Biochemist: The target is a CN hydrolase domain-containing protein from a Clostridiales bacterium, possibly just one domain of it.

Target sequence: MRVCMVTAGSINGVWHEKLAALTGRDVVVFGFNGLGLVSYKKELAGETEYFQDVAKLSGGLGSVVISGCDTDTYGVFRHSAVIADRGKILGVSDMARSIDDSEFVSGGSLRVYDTSAGRIGVLVEGDLLFSESARVLALCDAELIVCVMKKVTGAAPQLMLRAGAFSNGVAMLLVGKNYAAVSDIRGKIATAGSADVISAEVKIEKDYRLISERRRGLTRG

Starting minibinder: GKDDKVYYVIAEYEKSGDKLNVDFLGRSKDGENQSYFISFPGLKPSLLSEENKKELIDTLKKNKKFVEDSDDPDDKKAYRLISKLISELEKS

Predicted starting complex, target first:
Amino acid sequence: MRVCMVTAGSINGVWHEKLAALTGRDVVVFGFNGLGLVSYKKELAGETEYFQDVAKLSGGLGSVVISGCDTDTYGVFRHSAVIADRGKILGVSDMARSIDDSEFVSGGSLRVYDTSAGRIGVLVEGDLLFSESARVLALCDAELIVCVMKKVTGAAPQLMLRAGAFSNGVAMLLVGKNYAAVSDIRGKIATAGSADVISAEVKIEKDYRLISERRRGLTRG
Amino acid sequence: GKDDKVYYVIAEYEKSGDKLNVDFLGRSKDGENQSYFISFPGLKPSLLSEENKKELIDTLKKNKKFVEDSDDPDDKKAYRLISKLISELEKS
């Protein structure tokens, strides 16, 4: 699976003009830099077309495109991520776990999406920091777990990325402001950096016995 | 533009306790399926102020009009699901 992680610049700004730099990938992931705040009121009225812009980028690339975004549902704010595949929106994932943030609501369901690139689980913001989040996605047969964060600070995000990938036997990637990283199923950082565009080839493991042994605490099979 | 009418089809509607799980798929009549998606997973109507709830209901009523006379099976489904969502919001 050929992935591209985009840590700076917006879909409508810089990357609309640099489409060629993103071609030849199965999955392109933006952090919260890809979109700003998305108002459902404005989207429903046709006043903004941010989700349509993500779908158009996905269609133009022939790829899965994921972007972090905050969403405003008529005054209810969430941290979210939108996923599109080959020109079609597949869904929006919201941060499921509550971290003390009086301005933002959590409580969406953790989701795995069937895509042209495989089964992709999505984590938003602080969801990465709760070990059960990646486990739920892995038990729902995620083949890759994508996490988007606004800022990646301190040791905890990379620690949880590595531990989540190792304990669940699923490759994981993280994209935030000026940072991206990929962990393989051994918990090794395969690629990491602060460049605006970071490319990696991610091996999708389907060895059920190895995966089952690492998931033993829940699957008992 | 004015000739690019966008309307929404409710892809999923489910009530779980006091939460509504609603997914919309936006479509344009003049082009291929519009590729944006609006989601209210785990929305509690009680989180909406009365003013914001009224605005949401008014938006849904406008969107319902785009599909109310359509012969398209997906538009007929959207009409029913938008109507259910409005009813749940008015009860809250």
């Amino acid at each position: 699976m050929r992935v591209c992680m985009v840590t700076a610049g917006s879909i409508n700004g810089v990357w609309h003009e640099k489409l060629a730099a993103l071609t030849g990938r199965d999955v392109v992931v933006f952090g919260f830099n890809g979109l700003g705040l998305v108002s459902y009121k404005k989207e429903l009225a046709g006043e903004t077309e941010y989700f349509q812009d993500v779908a158009k980028l996905s269609g133009g690339l022939g790829s899965v495109v994921i972007s972090g975004c905050d969403t405003d549902t008529y005054g209810v704010f969430r941290h979210s991520a939108v996923i599109a595949d080959r020109g079609k929106i597949l869904g929006v994932s919201d941060m499921a776990r509550s971290i003390d943030d009086s301005e933002f609501v959590s409580g969406g369901s953790l989701r795995v999406y069937d895509t042209s690139a495989g089964r992709i689980g999505v984590l938003v913001e602080g969801d990465l920091l709760f070990s059960e989040s990646a486990r739920v996605l892995a038990l729902c047969d995620a083949e890759l777990i994508v996490c988007v964060m606004k800022k990646v600070t301190g040791a905890a995000p990379q620690l949880m990325l590595r531990a989540g990938a190792f304990s669940n036997g699923v490759a994981m990637l993280l994209v935030g402001k000026n940072y991206a990283a990929v962990s393989d199923i051994r918990g090794k950082i395969a690629t990491a950096g602060s460049a605006d565009v970071i490319s990696a080839e991610v091996k999708i493991e389907k060895d059920y016995r190895l995966i089952s042994e690492r998931r033993r605490g829940l699957t008992r099979g | 533009g004015k000739d690019d009418k966008v309307y929404y089809v409710i892809a999923e509607y489910e009530k779980s306790g006091d939460k509504l799980n609603v997914d919309f798929l936006g479509r344009s009549k003049d082009g291929e399926n519009q590729s944006y998606f609006i989601s209210f997973p785990g929305l509690k109507p009680s989180l909406l102020s009365e003013e914001n709830k009224k605005e949401l209901i008014d938006t849904l009523k406008k969107n319902k009009k785009f599909v109310e006379d359509s012969d398209d099976p997906d538009d007929k489904k959207a009409y029913r699901l938008i109507s259910k969502l409005i009813s749940e919001l008015e009860k809250s």

Structural biologist: All the structures and binding changes here are computed predictions, not measurements.

Biochemist: What do D23R and S39E do in the binder's second and third strands?

Structural biologist: The mutant is predicted to bind more tightly and becomes the incumbent. Ser39 only grazed the target, whereas Glu39 hydrogen-bonds with target Tyr40 and Val92 and forms a salt bridge with Arg111. Position 23 trades slight contact with that arginine for slight contact with Ile89 and Leu90. The new charge pair looks useful, but the substitutions come together, so neither gets sole credit.

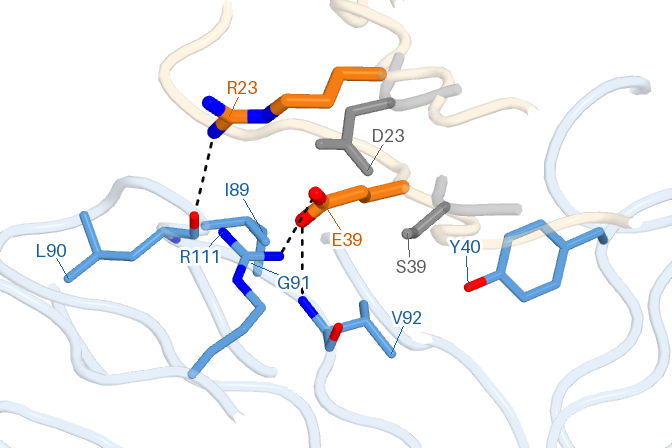
S39E and D23R near target Tyr40, Ile89, Leu90, Val92 and Arg111, with old side chains gray, new ones orange and target residues blue. Throughout, dashed lines are the polar contacts of just the one model drawn; only those that persist from model to model count as bonds in the text.

Biochemist: What about L56E, in the binder's first helix?

Structural biologist: By the model, it is far less likely to bind. Leu56 rested against Tyr74 in a target loop, and with glutamate no reliable complex emerges. A charge probably sits poorly against that aromatic ring.

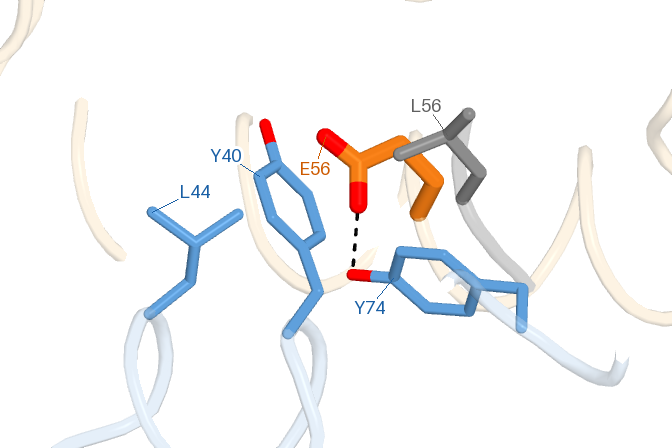
L56E with target Tyr40, Leu44 and Tyr74.

Biochemist: And F24V, in the second strand?

Structural biologist: That is expected to hurt, so Phe24 stays. Its ring lay against Leu44 on a target helix, which the shorter valine hardly reaches. Binder Tyr36 and Leu43 also lose contacts. Both side chains are hydrophobic, so reach seems to matter.

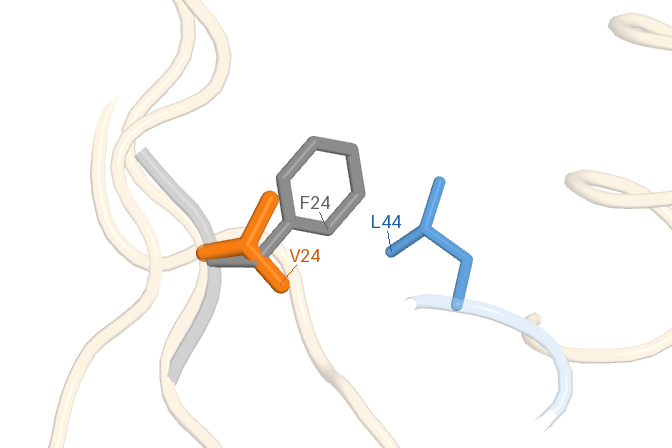
F24V beside target Leu44.

Biochemist: How does L56F compare with the incumbent?

Structural biologist: Predicted binding is about the same, and leucine stays. Phenylalanine covers target Tyr74 as leucine did. Binder Phe40 gains contact with that tyrosine, while Glu39 loses its backbone hydrogen bond to target Tyr40. Position 56 apparently tolerates a larger nonpolar group.

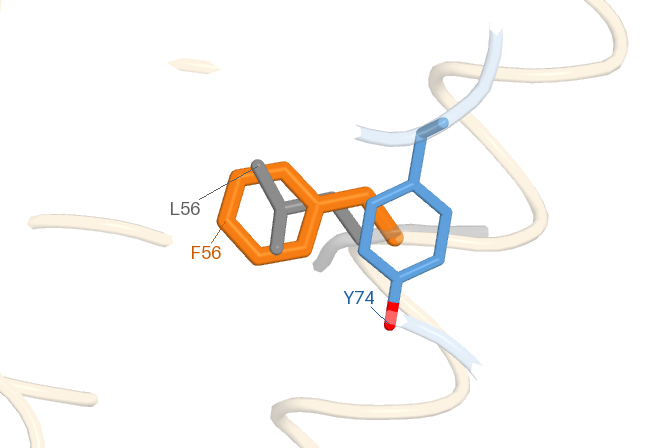
L56F beside target Tyr74.

Biochemist: What happens with E39N plus N52L, in the first helix?

Structural biologist: This mutant is expected to be a much weaker binder and is set aside. The model finds no convincing way to dock it. Asparagine cannot keep Glu39's salt bridge to target Arg111, and leucine lacks the amide with which Asn52 can hydrogen-bond to the backbone of target Tyr74. Either loss could be responsible.

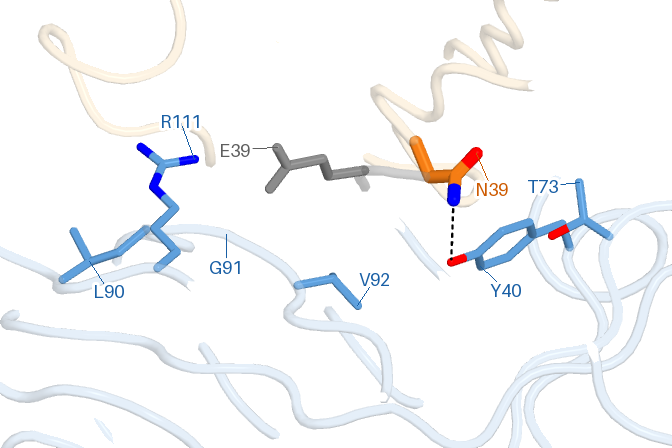
E39N with target Tyr40, Val92 and Arg111.

Biochemist: What of the loop substitutions D3V, S35A and Y36W?

Structural biologist: They leave predicted binding essentially unchanged and are not kept. Position 3 has no steady target contact either way. Ala35 only brushes target Lys88, which serine lay against, and Trp36 retains tyrosine's contact with Gln52 but loses Ala55. The extra bulk finds no new partner.

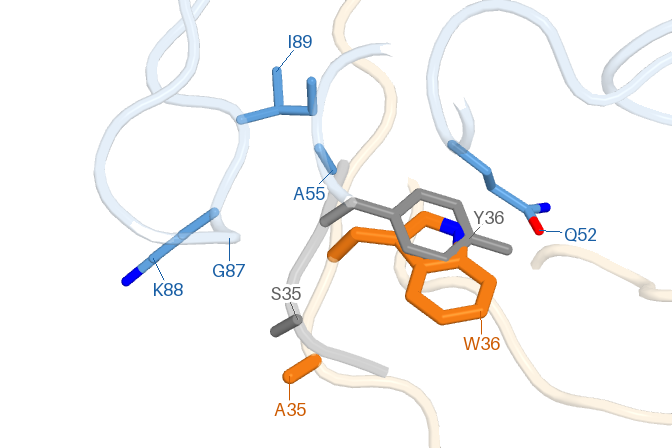
Y36W and S35A with target Gln52, Ala55, Gly87, Lys88 and Ile89.

Biochemist: And F40I, in the third strand?

Structural biologist: It is expected to help, and the mutant becomes the incumbent. Isoleucine meets target Tyr40 and Thr73 just as phenylalanine did, and binder Tyr36 loses target Ala55, so the contacts don't explain the gain. Beta-branched residues favor strands, which may contribute.

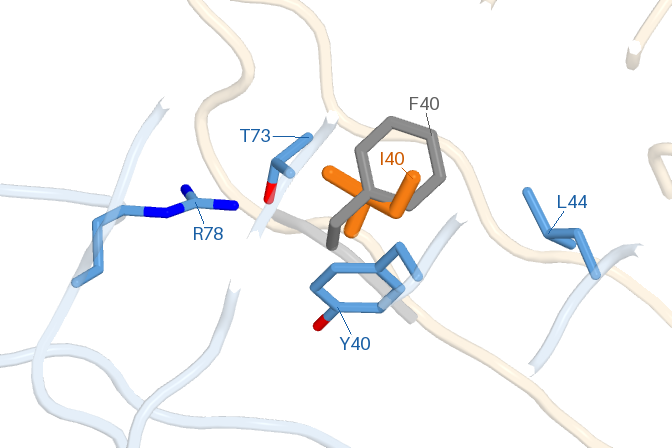
F40I among target Tyr40, Leu44, Thr73 and Arg78.

Biochemist: What about L47Q in a loop, with T59F in the first helix?

Structural biologist: The mutant is about as likely to bind, by the model, so the incumbent stands. Gln47 keeps leucine's contact with target Val76 but loses Val105. Phe59 still touches target Leu44 but lacks threonine's hydrogen bond to Tyr74. Those interactions may be dispensable, or the substitutions may offset each other.

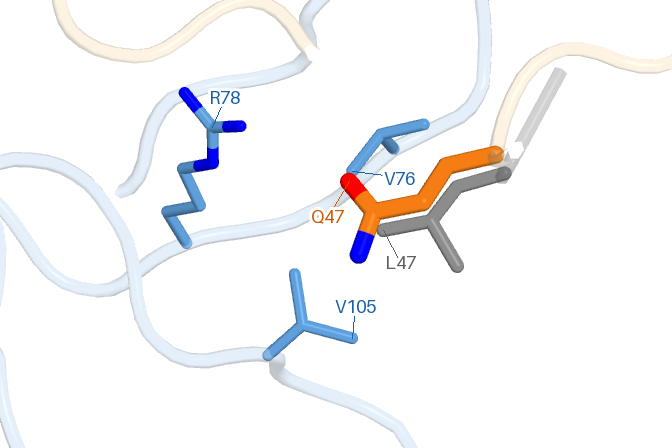
L47Q with target Val76, Arg78 and Val105.

Biochemist: How do Y8H, L47K and L56M fare together?

Structural biologist: The mutant is predicted to bind far more weakly and is dropped. In the first strand, His8 still contacts target Leu44 but loses tyrosine's hydrogen bond to Gln52. Lys47 scarcely reaches target Val76 and leaves Val105, plausibly because a charge suits those valines poorly. Met56 preserves the Tyr74 contact, making it the least obvious suspect.

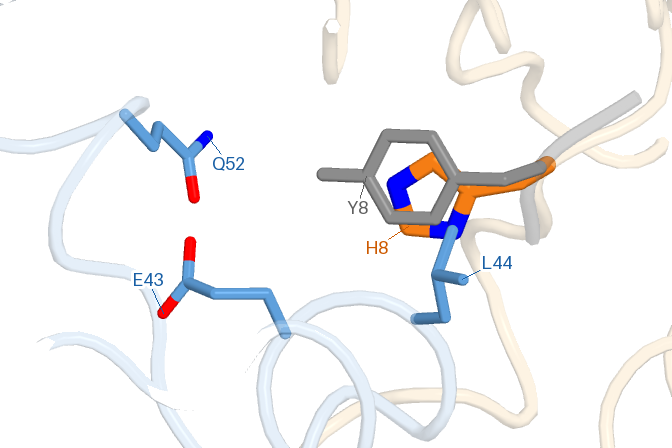
Y8H with target Glu43, Leu44 and Gln52.

Biochemist: And E39D and P41D, both in the third strand, with L56A?

Structural biologist: The combination is expected to hurt badly, so the incumbent remains. Both aspartates form salt bridges with target Arg111, but position 39 loses its hydrogen bonds to Tyr40 and Val92, and position 41 loses its Val92 contact and backbone bond to Arg78. Ala56 still touches target Tyr74, while binder Ile38 leaves Glu43 and Leu44. Extra charge pairing apparently cannot make up for these losses.

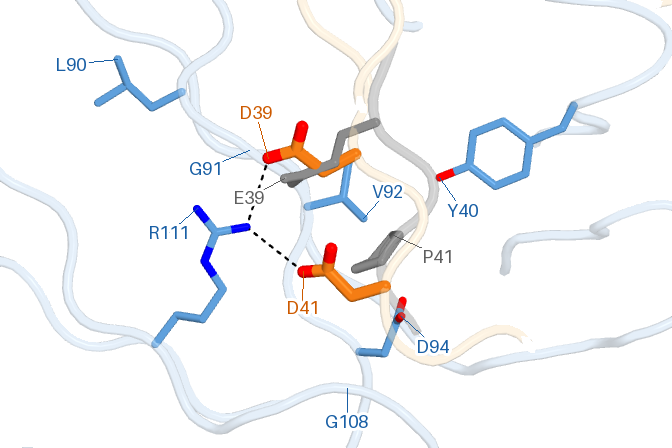
P41D and E39D near target Tyr40, Val92, Asp94 and Arg111.

Biochemist: What does P41K do alone?

Structural biologist: It makes little predicted difference, and proline stays. Lys41 keeps the backbone bond to target Arg78 and adds a hydrogen bond to Val92, but brings positive charge near Arg111. Elsewhere, binder Ser35 gains a backbone bond to target Ile89, while Glu39 loses its bond to Tyr40. Gains and losses may cancel.

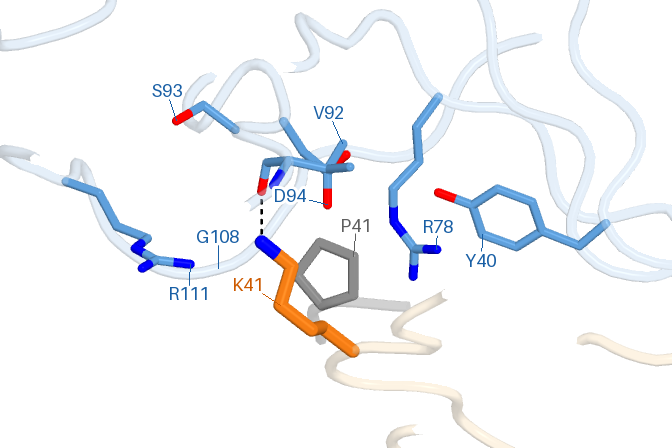
P41K near target Arg78, Val92, Asp94 and Arg111.

Biochemist: What about K19N, Q34W and N52F?

Structural biologist: Together they give what is expected to be a much weaker binder, which is not kept. In the second strand, Asn19 loses lysine's hydrogen bond to target Gly107, and Trp34 finds no steady partner from its loop. Phe52 lies against target Tyr74 and Gly75 but gives up asparagine's bond to the Tyr74 backbone. Both mutants replacing Asn52 fare poorly, hinting that its amide matters, though neither isolates it.

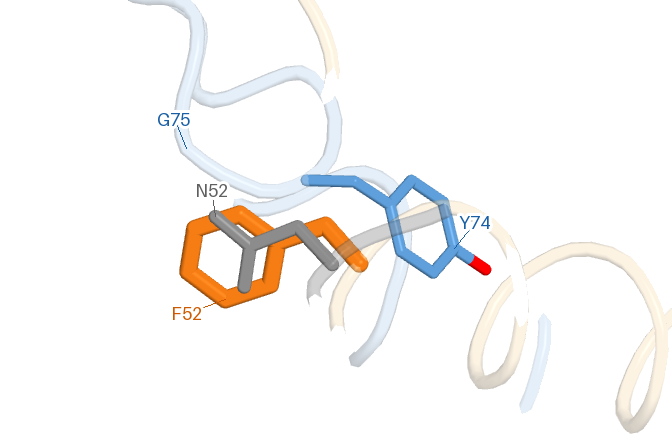
N52F beside target Tyr74 and Gly75.

Biochemist: And S35N, E39Y and E55A?

Structural biologist: By the model, binding becomes much less likely, so none is carried forward. Asn35 makes only glancing contact, much like serine. Tyr39 keeps the backbone bond to target Tyr40 and touches Gly91, but loses the Val92 bond and the Arg111 salt bridge. In the first helix, Ala55 still meets target Tyr74 but cannot pair with Lys41. Removing acids that face positive charges is a plausible cause.

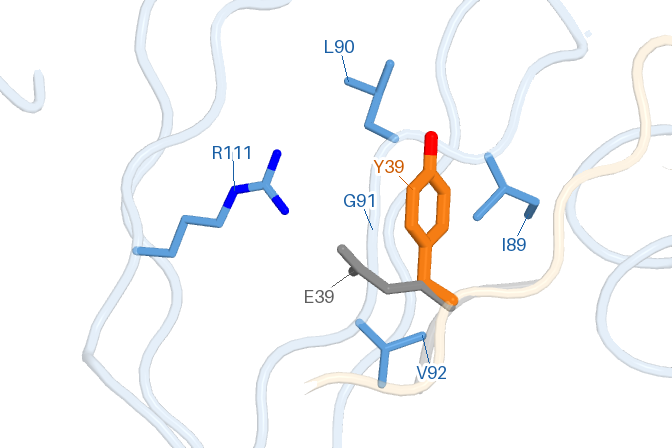
E39Y with target Ile89, Leu90, Gly91, Val92 and Arg111.

Biochemist: What comes of F37A, in the third strand, with E55D and L56M?

Structural biologist: This mutant is expected to be a stronger binder and takes over as incumbent. Asp55 keeps the salt bridge to target Lys41 and now also nestles against it, while Met56 covers Tyr74 as leucine did. Ala37 retains only slight contact with target Ile89, suggesting the ring is dispensable. Some contacts disappear, including binder Pro41's bond to target Arg78, so the source of the gain is unclear.

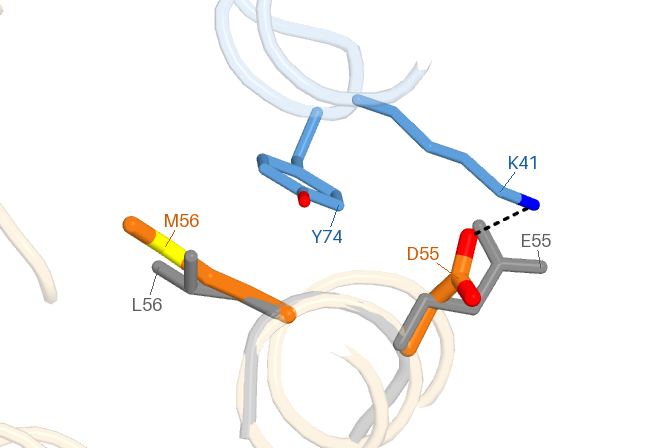
E55D and L56M with target Lys41 and Tyr74.

Biochemist: How about S35G, P41K and N63F?

Structural biologist: Tighter binding is predicted, making this the new incumbent. Gly35 forms a backbone-to-backbone hydrogen bond with target Ile89, perhaps aided by glycine's flexibility. Binder Lys41 restores the backbone bond to target Arg78, though it sits near the like-charged Arg111. In the first helix, Phe63 rests against target Leu44, which asparagine only skimmed. P41K alone was neutral earlier, so the other substitutions or the changed background may account for the gain.

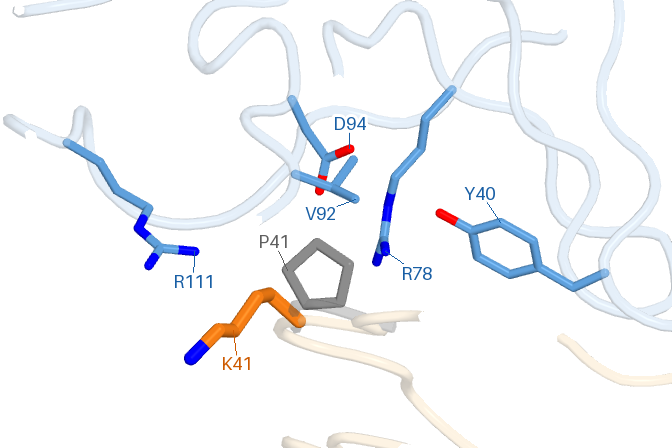
P41K with target Tyr40, Arg78, Val92, Asp94 and Arg111.

Biochemist: And L48Y, in the loop before the first helix?

Structural biologist: It is predicted to bind much more weakly, so leucine stays. Leu48 contacted target Tyr74, and tyrosine reaches Thr73 and Val76 as well. However, binder Lys41 and Gly42 lose their backbone bonds to target Arg78, and Glu39 loses its close fit against Val92. The larger ring may push the third strand out of place.

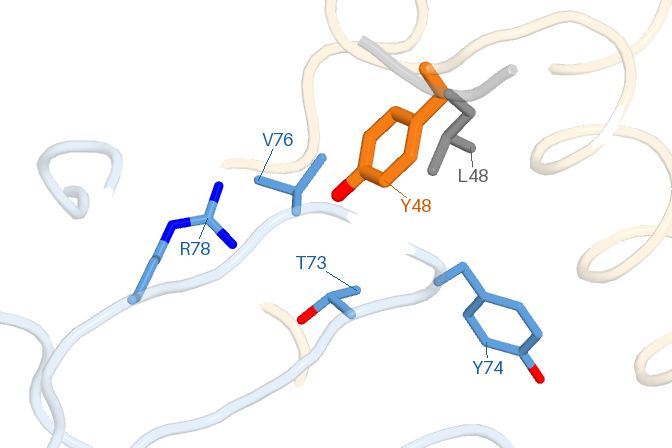
L48Y among target Thr73, Tyr74, Val76 and Arg78.

Biochemist: Which design is best overall?

Structural biologist: The one carrying D23R, S35G, F37A, S39E, F40I, P41K, E55D, L56M and N63F. It is predicted to bind far more tightly than the starting design, with a confidently modelled interface.

Final sequence: GKDDKVYYVIAEYEKSGDKLNVRFLGRSKDGENQGYAIEIKGLKPSLLSEENKKDMIDTLKKFKKFVEDSDDPDDKKAYRLISKLISELEKS

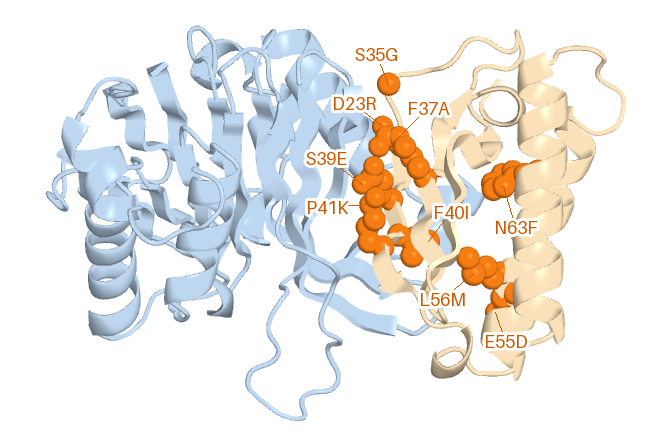
The final complex, with the target pale blue, the binder pale orange and side chains that differ from the start as orange spheres.

Biochemist: So what does this target want from a binder?

Structural biologist: The predictions favor hydrogen bonds along the binder's third strand and the preceding loop: Gly35 to target Ile89, Glu39 to Tyr40 and Val92, and Lys41 and Gly42 to Arg78. Within that strand, isoleucine suits position 40 better than phenylalanine. The best design also sets acids against positive charges, with Glu39 facing target Arg111 and Asp55 facing target Lys41.

Hydrophobic cover is favored too. Target Leu44 is met by binder Tyr8, Phe24, Ile38, Thr59 and Phe63. Target Tyr74 takes leucine at 48, a nonpolar residue such as leucine, methionine or phenylalanine at 56, and apparently Asn52's hydrogen bond to its backbone.

The predictions argue against glutamate at 56, valine at 24 and tyrosine at 48. Replacing Glu39 or Asn52, removing the acid at 55 and putting lysine at 47 also look risky, though those appear only in combinations. Added contacts are not favored when they come at the cost of the strand's hydrogen bonds.